Side-chain replacements in a minibinder against ribulose-phosphate 3-epimerase

The target is ribulose-phosphate 3-epimerase from the Parcubacteria group.

Target sequence: MSIEIIPSIVSPNFSDLQKKIKLLAGQVEWVEIDVADGVFATNQTFQEPALLNELDDQTKISVHLMVEIPETVIEEWLPVADRLVVHLESTENLADILAKYQKNHQEIVVALNLETPVEKIAPFVKEIKTVQLMSIKRLGFQGEDFCPEVLEKIKAVKTNWPNLKVVVDGGVNLTNAKELTQAGADALVIGSAIWVNKEPLVVLKELQKIA

Starting binder, the first template: GRVRMRVTIVEENGEPVRVVELTRLDDDGRAVGMAEVLIFSIDPDAERVDARVEIYEVLGDDDYRLLRTIELENVTQDEIRALLRELVRALLAQ

Computed backbone of the complex, before any changes:
């Protein structure tokens, strides 16, 4: 199976987000919109879910909620996202979130911060299809350094739960993408490696060739 | 009932303040409880900040009465997150 490359977008407002989505139209199946509230993650980004209805609907939208107590906002994001990523560390009520919302055709993905042991996902593995493993220490910012500790986490997830898909997010670039794939990652979320380049689509196409 | 959270940046005395607004909504979507946490820094590198909790009684649409103010000095992001979880629980318990 080829690995999926998912460009991520960190935008302060809808105009910037719309511009980046338009550039990626027809180039990828999925994009990830990173939503940070300034509380769970210390950056604060675009947080107007209803405006996503104005986007081109060819590209599937994964919304990465870096939001404290996501149950306070999740009903606003569900109608506008094809997939929601919720951090295990952001809530005390993950089981209730999954019980209430996972029955829709929108997928809920559980994310783990780098420092969170993969064993913490064990109570939820029957309720999810995908785990997203963060490979950076600080969330919500571009240009954070890749942390190779994630490689052992990928392997551990695939060993303990071989049917669980693994998405890796944070500091992914051309120099580490192949190693992540070989460790068992099923998809790579890639932000700054694409957007800091003067020719983002060239970098995207190079990443897609590793798949 | 559920609790809605909104986070905005406003200006207070010429300085940016992050405001976390927590609103309890009844089954019809009407506000029936409200609290705010004001965080007196938006610097992402600040390890400790001052904060203020404001607890309100809801009297009607856009009609709130301040019941309680709690000043917090020199708190961490983790302490603010724990506070927000306690406030959500308190709002839901009403």
């Amino acid at each position: 199976m080829s690995i999926e490359i998912i460009p991520s977008i960190v935008s302060p407002n809808f105009s910037d987000l719309q511009k980046k989505i338009k550039l990626l139209a027809g180039q990828v199946e999925w994009v990830e919109i990173d939503v940070a509230d300034g509380v769970f993650a210390t950056n604060q980004t675009f947080q107007e879910p209803a405006l996503l209805n104005e986007l081109d609907d060819q590209t599937k939208i994964s919304v990465h909620l870096m939001v404290e107590i996501p149950e306070t906002v999740i009903e606003e994001w569900l109608p506008v996202a094809d997939r929601l990523v919720v951090h295990l560390e952001s809530t005390e009520n993950l089981a209730d979130i999954l019980a209430k919302y996972q029955k829709n055709h929108q997928e809920i993905v559980v994310a783990l911060n780098l420092e969170t042991p993969v064993e913490k996902i064990a109570p939820f593995v029957k309720e999810i299809k995908t785990v997203q493993l963060m490979s950076i220490k600080r969330l919500g910012f571009q240009g954070e350094d890749f942390c190779p500790e994630v490689l052992e986490k990928i392997k551990a997830v695939k060993t303990n739960w071989p049917n669980l898909k693994v998405v890796v997010d944070g500091g992914v670039n051309l120099t580490n993408a192949k190693e992540l794939t070989q460790a068992g990652a099923d998809a790579l979320v890639i932000g700054s490696a694409i957007w800091v380049n003067k020719e983002p689509l060239v970098v995207l196409k190079e990443l897609q060739k590793i798949a | 009932g559920r609790v809605r959270m909104r986070v905005t940046i406003v200006e207070e005395n010429g300085e940016p303040v992050r405001v976390v607004e927590l609103t309890r909504l009844d089954d019809d979507g009407r506000a029936v409880g409200m609290a705010e946490v004001l965080i007196f820094s938006i610097d992402p590198d600040a390890e400790r900040v001052d904060a203020r909790v404001e607890i309100y009684e809801v009297l009607g649409d856009d009609d709130y009465r301040l019941l309680r103010t709690i000043e917090l000095e020199n708190v961490t992001q983790d302490e603010i997150r724990a506070l927000l979880r306690e406030l959500v629980r308190a709002l839901l318990a009403q």

All structures and effects on binding here are computed rather than measured, and rest on how a structure prediction model judges the interface.

The first round replaces M with F at position 5, on the binder's first strand, and the design ranks far worse. M5 lies against target I69 and T72, whereas the ring meets V39 and E68. The binder shifts, gaining some contacts but losing those of its I9 and R18, which suggests that the rigid ring fits only by displacing its neighbours.

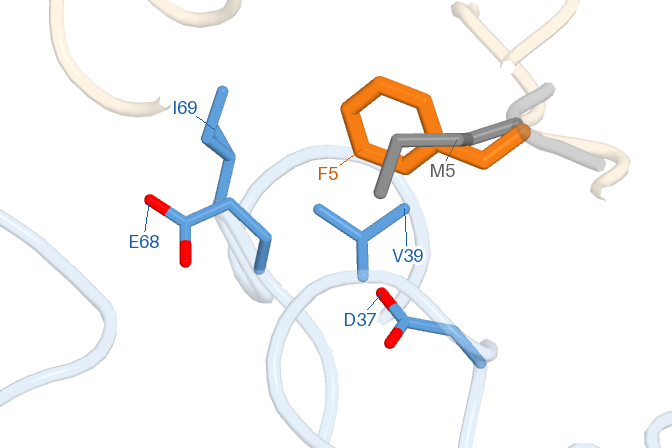
M to F at position 5, with the old binder overlaid on the new pose, the old side chain in gray, the new in orange, and target D37, V39, E68 and I69 in blue. Only one of the repeated predictions is pictured each time, with dashes for its possible hydrogen bonds; only those that persist from model to model count as bonds in the text.

R to Q at position 81, in the binder's helix, is predicted to impair binding. R81 touches target V39 and F40, forms a salt bridge with E68 and hydrogen-bonds to the E89 backbone. Glutamine bonds to the V39 backbone and still touches E68, but has no charge to pair with it.

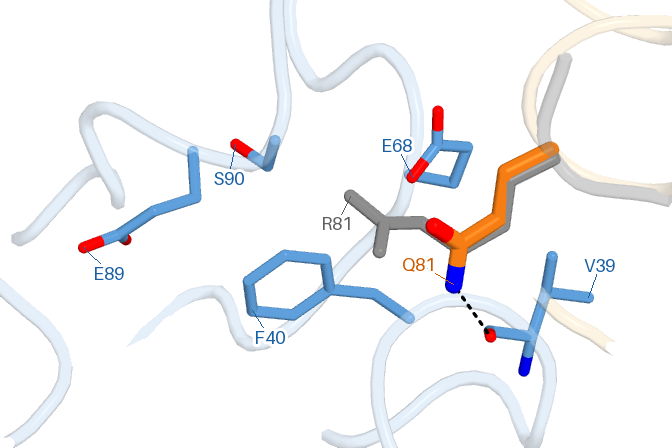
R to Q at position 81, with target V39, F40, E68 and E89.

With R to E at position 81, the design comes out far behind in the prediction. Its placement is too uncertain to read contacts from, but an acid in place of arginine plausibly repels target E68.

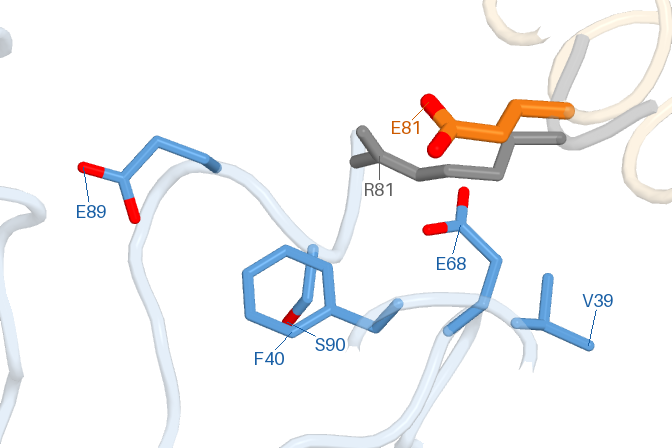
R to E at position 81, with target V39, F40, E68 and E89.

V to N at position 3, on the first strand, ranks worse. Both side chains only graze target T72, so the contacts do not explain the result.

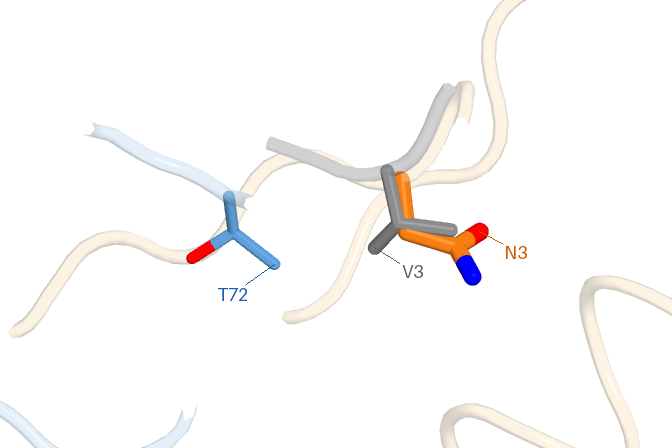
V to N at position 3, beside target T72.

Back in the helix, R to Y at position 85 makes the modelled interaction much weaker. R85 pairs with target E68 and E92 and bonds to the backbone of E89 and S90. Tyrosine keeps the packing against target I69, T91 and E92 and finds new hydrogen bonds, but these apparently cannot replace the salt bridges. Binder M5, I9 and R18 also lose contacts.

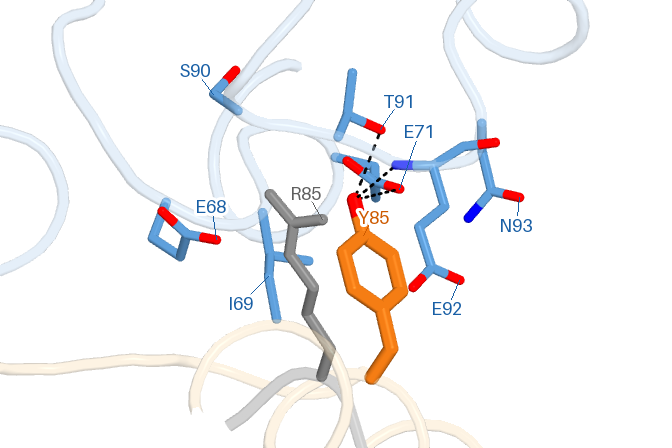
R to Y at position 85, among target E68, I69, S90, T91 and E92.

R to K at position 18, on the second strand, is predicted to be damaging. Lysine keeps the charge and bonds to the target's G38 backbone, but lacks arginine's hydrogen bond to Q44. Binder I9 and Q77 lose contacts too, so charge alone seems insufficient here.

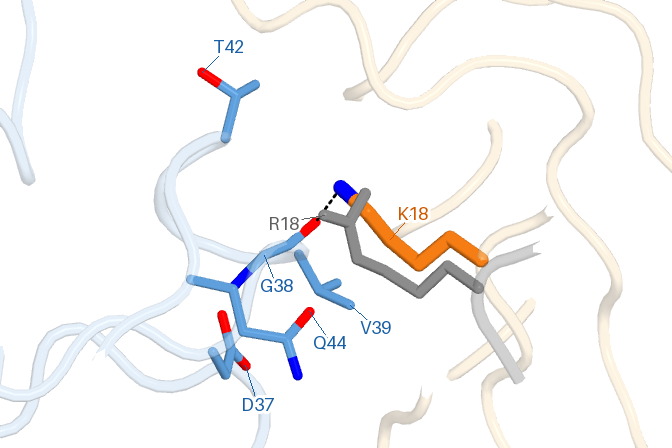
R to K at position 18, near target G38 and Q44.

The next round tries R to M at position 89, in the helix, and ranks far worse. The salt bridge to target E92 disappears, and neutral methionine finds no lasting partner. Binder R2 picks up a salt bridge to target E76, but the binder's M5, I9 and R18 lose packing. The starting design remains the template.

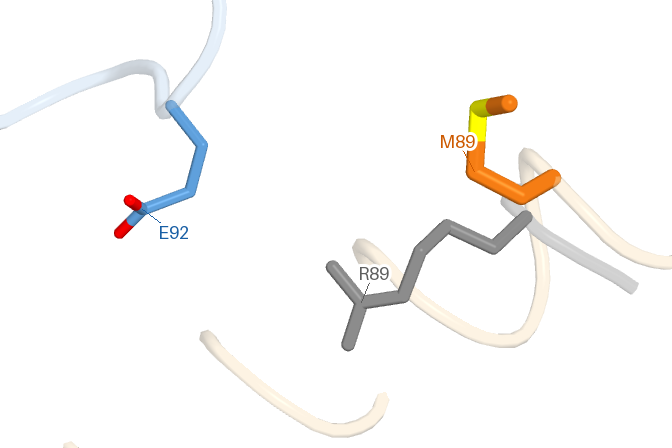
R to M at position 89, with target E92.

Q to R at position 77, also in the helix, comes out ahead in the prediction and is carried forward. Glutamine bonds to the backbone of target V39 and F40. Arginine bonds instead to that of G38 and rests against T42, while binder V7 gains contact with target V39. The longer side chain may fit this target loop better, though it forms no salt bridge.

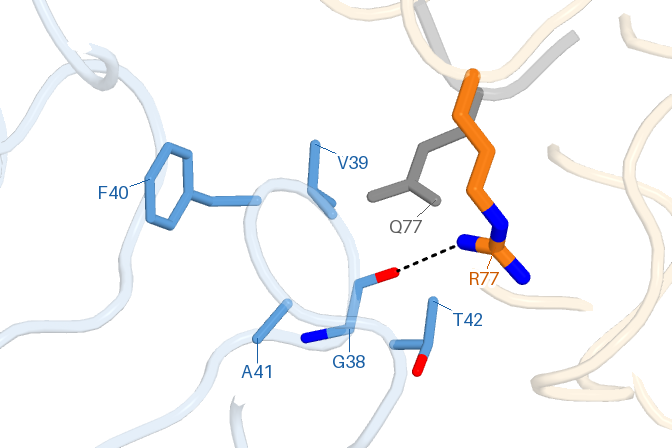
Q to R at position 77, along the target loop from G38 to T42.

On this new template, T to S at position 76, on the fifth strand, ranks about the same. Neither residue has a stable contact with the target, and T76 stays.

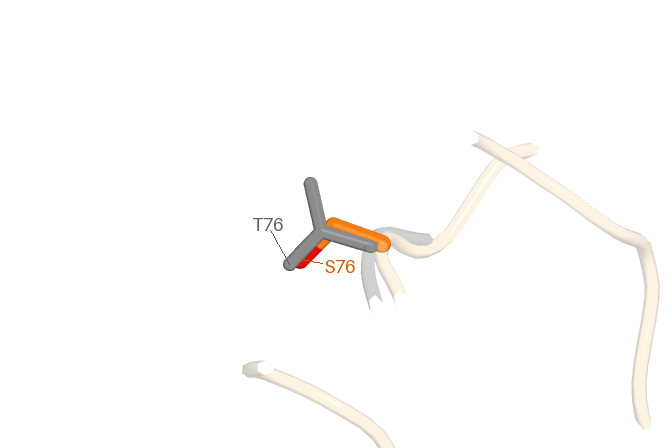
T to S at position 76, with no target residue near enough to draw.

M to K at position 5 is predicted to improve binding and joins R77 in the template. Methionine, by this stage, touches target E68 and T72. Lysine forms a salt bridge with target D37, bonds to the E68 backbone and lies against T72 and V73, while its own backbone bonds to that of T72. Binder V7 loses target V39, but binder R2 and R4 now engage target E75 and E76 between them. The benefit may come from the whole strand settling against this target helix.

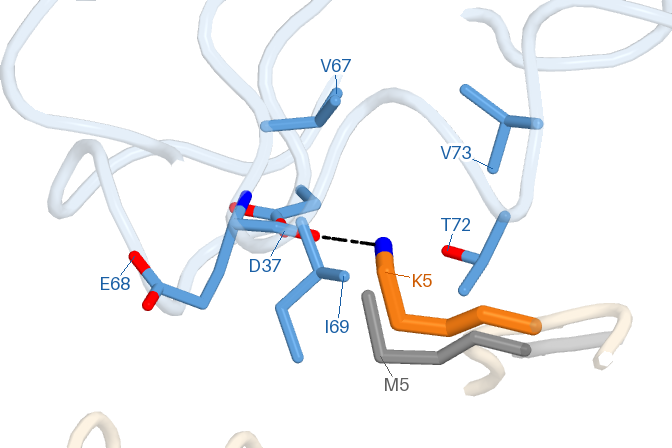
M to K at position 5, with target D37, E68, T72 and V73.

The modelled interaction gets weaker with R to Q at position 18. Glutamine bonds to the backbone of target D37 and G38 but, like lysine, misses Q44. That shared loss suggests arginine's reach to Q44 matters.

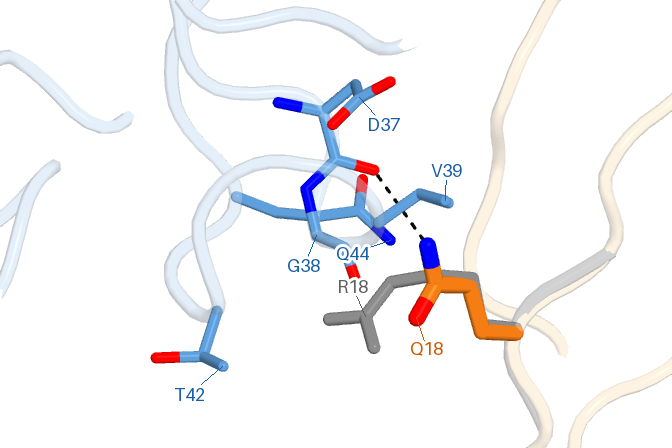
R to Q at position 18, near target D37, G38 and Q44.

K to E at position 5 is predicted to be severely damaging. The backbone bond to target T72 survives, but the salt bridge to D37 gives way to neighbouring negative charges, which probably repel. Binder R2 also loses its pairing with target E76.

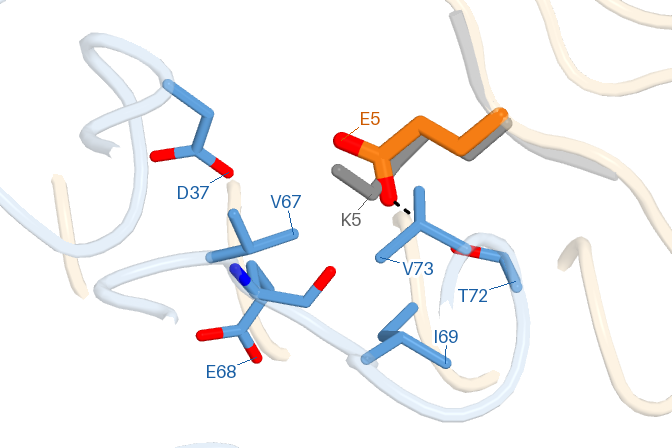
K to E at position 5, with target D37, E68, T72 and V73.

R to L at position 85 comes out behind in the prediction. Leucine still touches target I69 and E92, but cannot pair with E68 or bond to the E89 backbone, and binder K5 and V88 lose some packing. As with tyrosine, covering this acidic patch seems a poor substitute for complementing its charge.

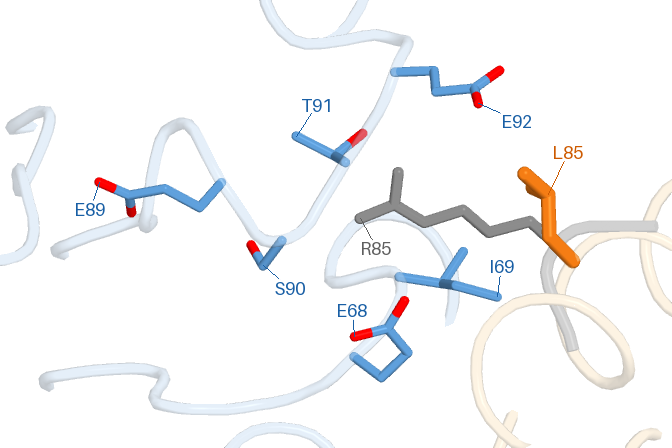
R to L at position 85, among target E68, I69, E89 and E92.

V to H at position 3 ranks far worse. In this template valine sits against target T72, which histidine only brushes, and binder R2 and R4 lose their hold on target E75 and E76. Valine favors strand conformations and may steady this segment better than histidine or asparagine.

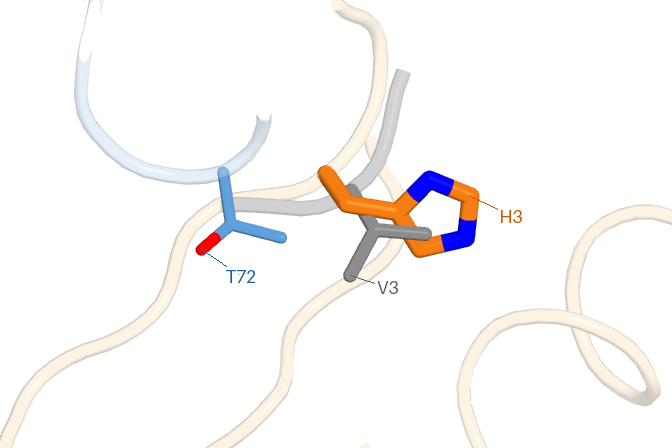
V to H at position 3, beside target T72.

In a binder loop, D to E at position 45 is predicted to be tolerated, with no clear gain. Either acid forms the salt bridge to target R138, so the extra length seems unimportant. The template keeps D45.

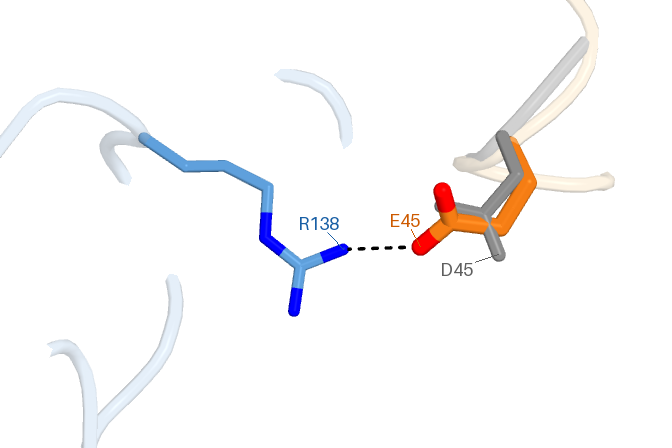
D to E at position 45, with target R138.

R to T at position 4, on the first strand, comes out about level in the prediction and is not kept. Arginine rests against target E76, whereas threonine just skims T72. Binder R2's salt bridge to target E76 goes too, suggesting that these E76 contacts are dispensable.

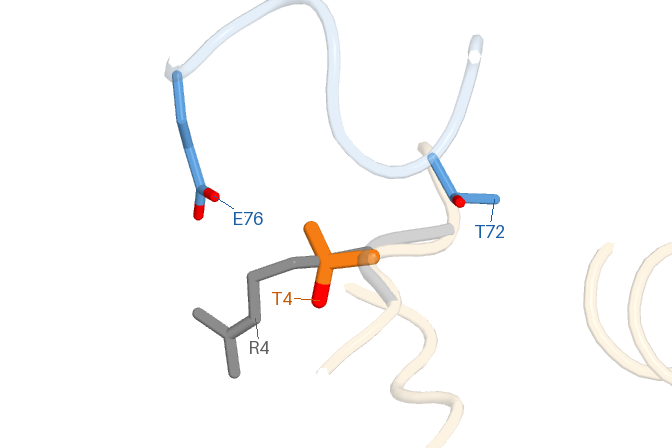
R to T at position 4, near target T72 and E76.

K to G at position 5 leaves the modelled interaction about as strong, and K5 stays. Glycine gives up all of lysine's side-chain contacts, including the salt bridge to target D37, and keeps only the backbone bond to T72. Lysine's advantage over methionine may therefore owe more to letting the backbones meet than to its salt bridge. Methionine and phenylalanine lack that bond, while glutamate makes it but brings an unfavorable charge.

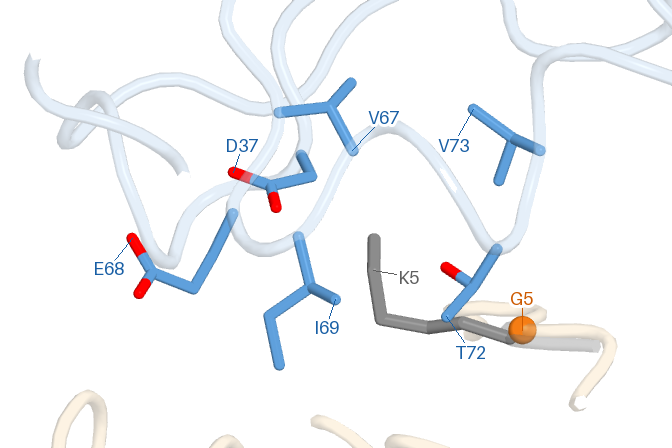
K to G at position 5, with target D37, E68, T72 and V73.

The best design overall carries Q to R at position 77 and M to K at position 5. It ranks far better than the start, and its interface is predicted with confidence.

Final binder sequence: GRVRKRVTIVEENGEPVRVVELTRLDDDGRAVGMAEVLIFSIDPDAERVDARVEIYEVLGDDDYRLLRTIELENVTRDEIRALLRELVRALLAQ

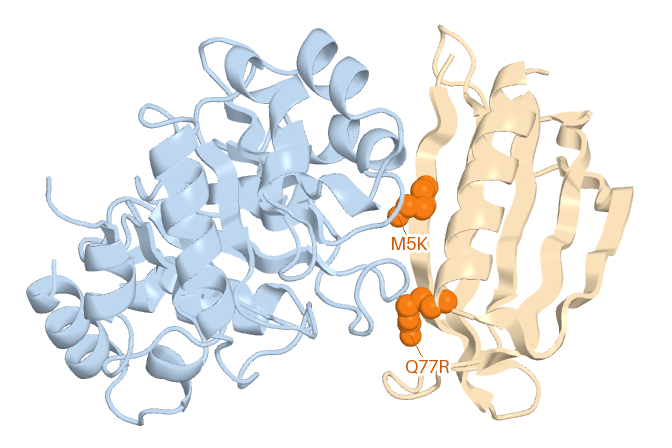
The final complex, with the target in pale blue, the binder in pale orange, and the changed side chains K5 and R77 as orange spheres.

Against this largely acidic site, the predictions favor a binder helix lined with arginines: R81 and R85 for target E68 and the E89 backbone, R89 for target E92, and R77 for the target loop around G38 and T42. They also favor arginine at binder position 18, reaching target Q44, and valine at position 3, beside target T72. Position 5 does best with lysine or glycine, its backbone bonded to target T72, and position 45 accepts either acid opposite target R138. Binder I9, P44 and V88 add nonpolar contacts whose importance is untested, while positions 4 and 76 tolerate the small polar residues tried.

The predictions argue against removing the positive charge at binder positions 81, 85 or 89, shortening R18, putting asparagine or histidine at position 3, or placing a large nonpolar side chain at position 5. They strongly disfavor glutamate at positions 5 and 81, which face the target's own acids.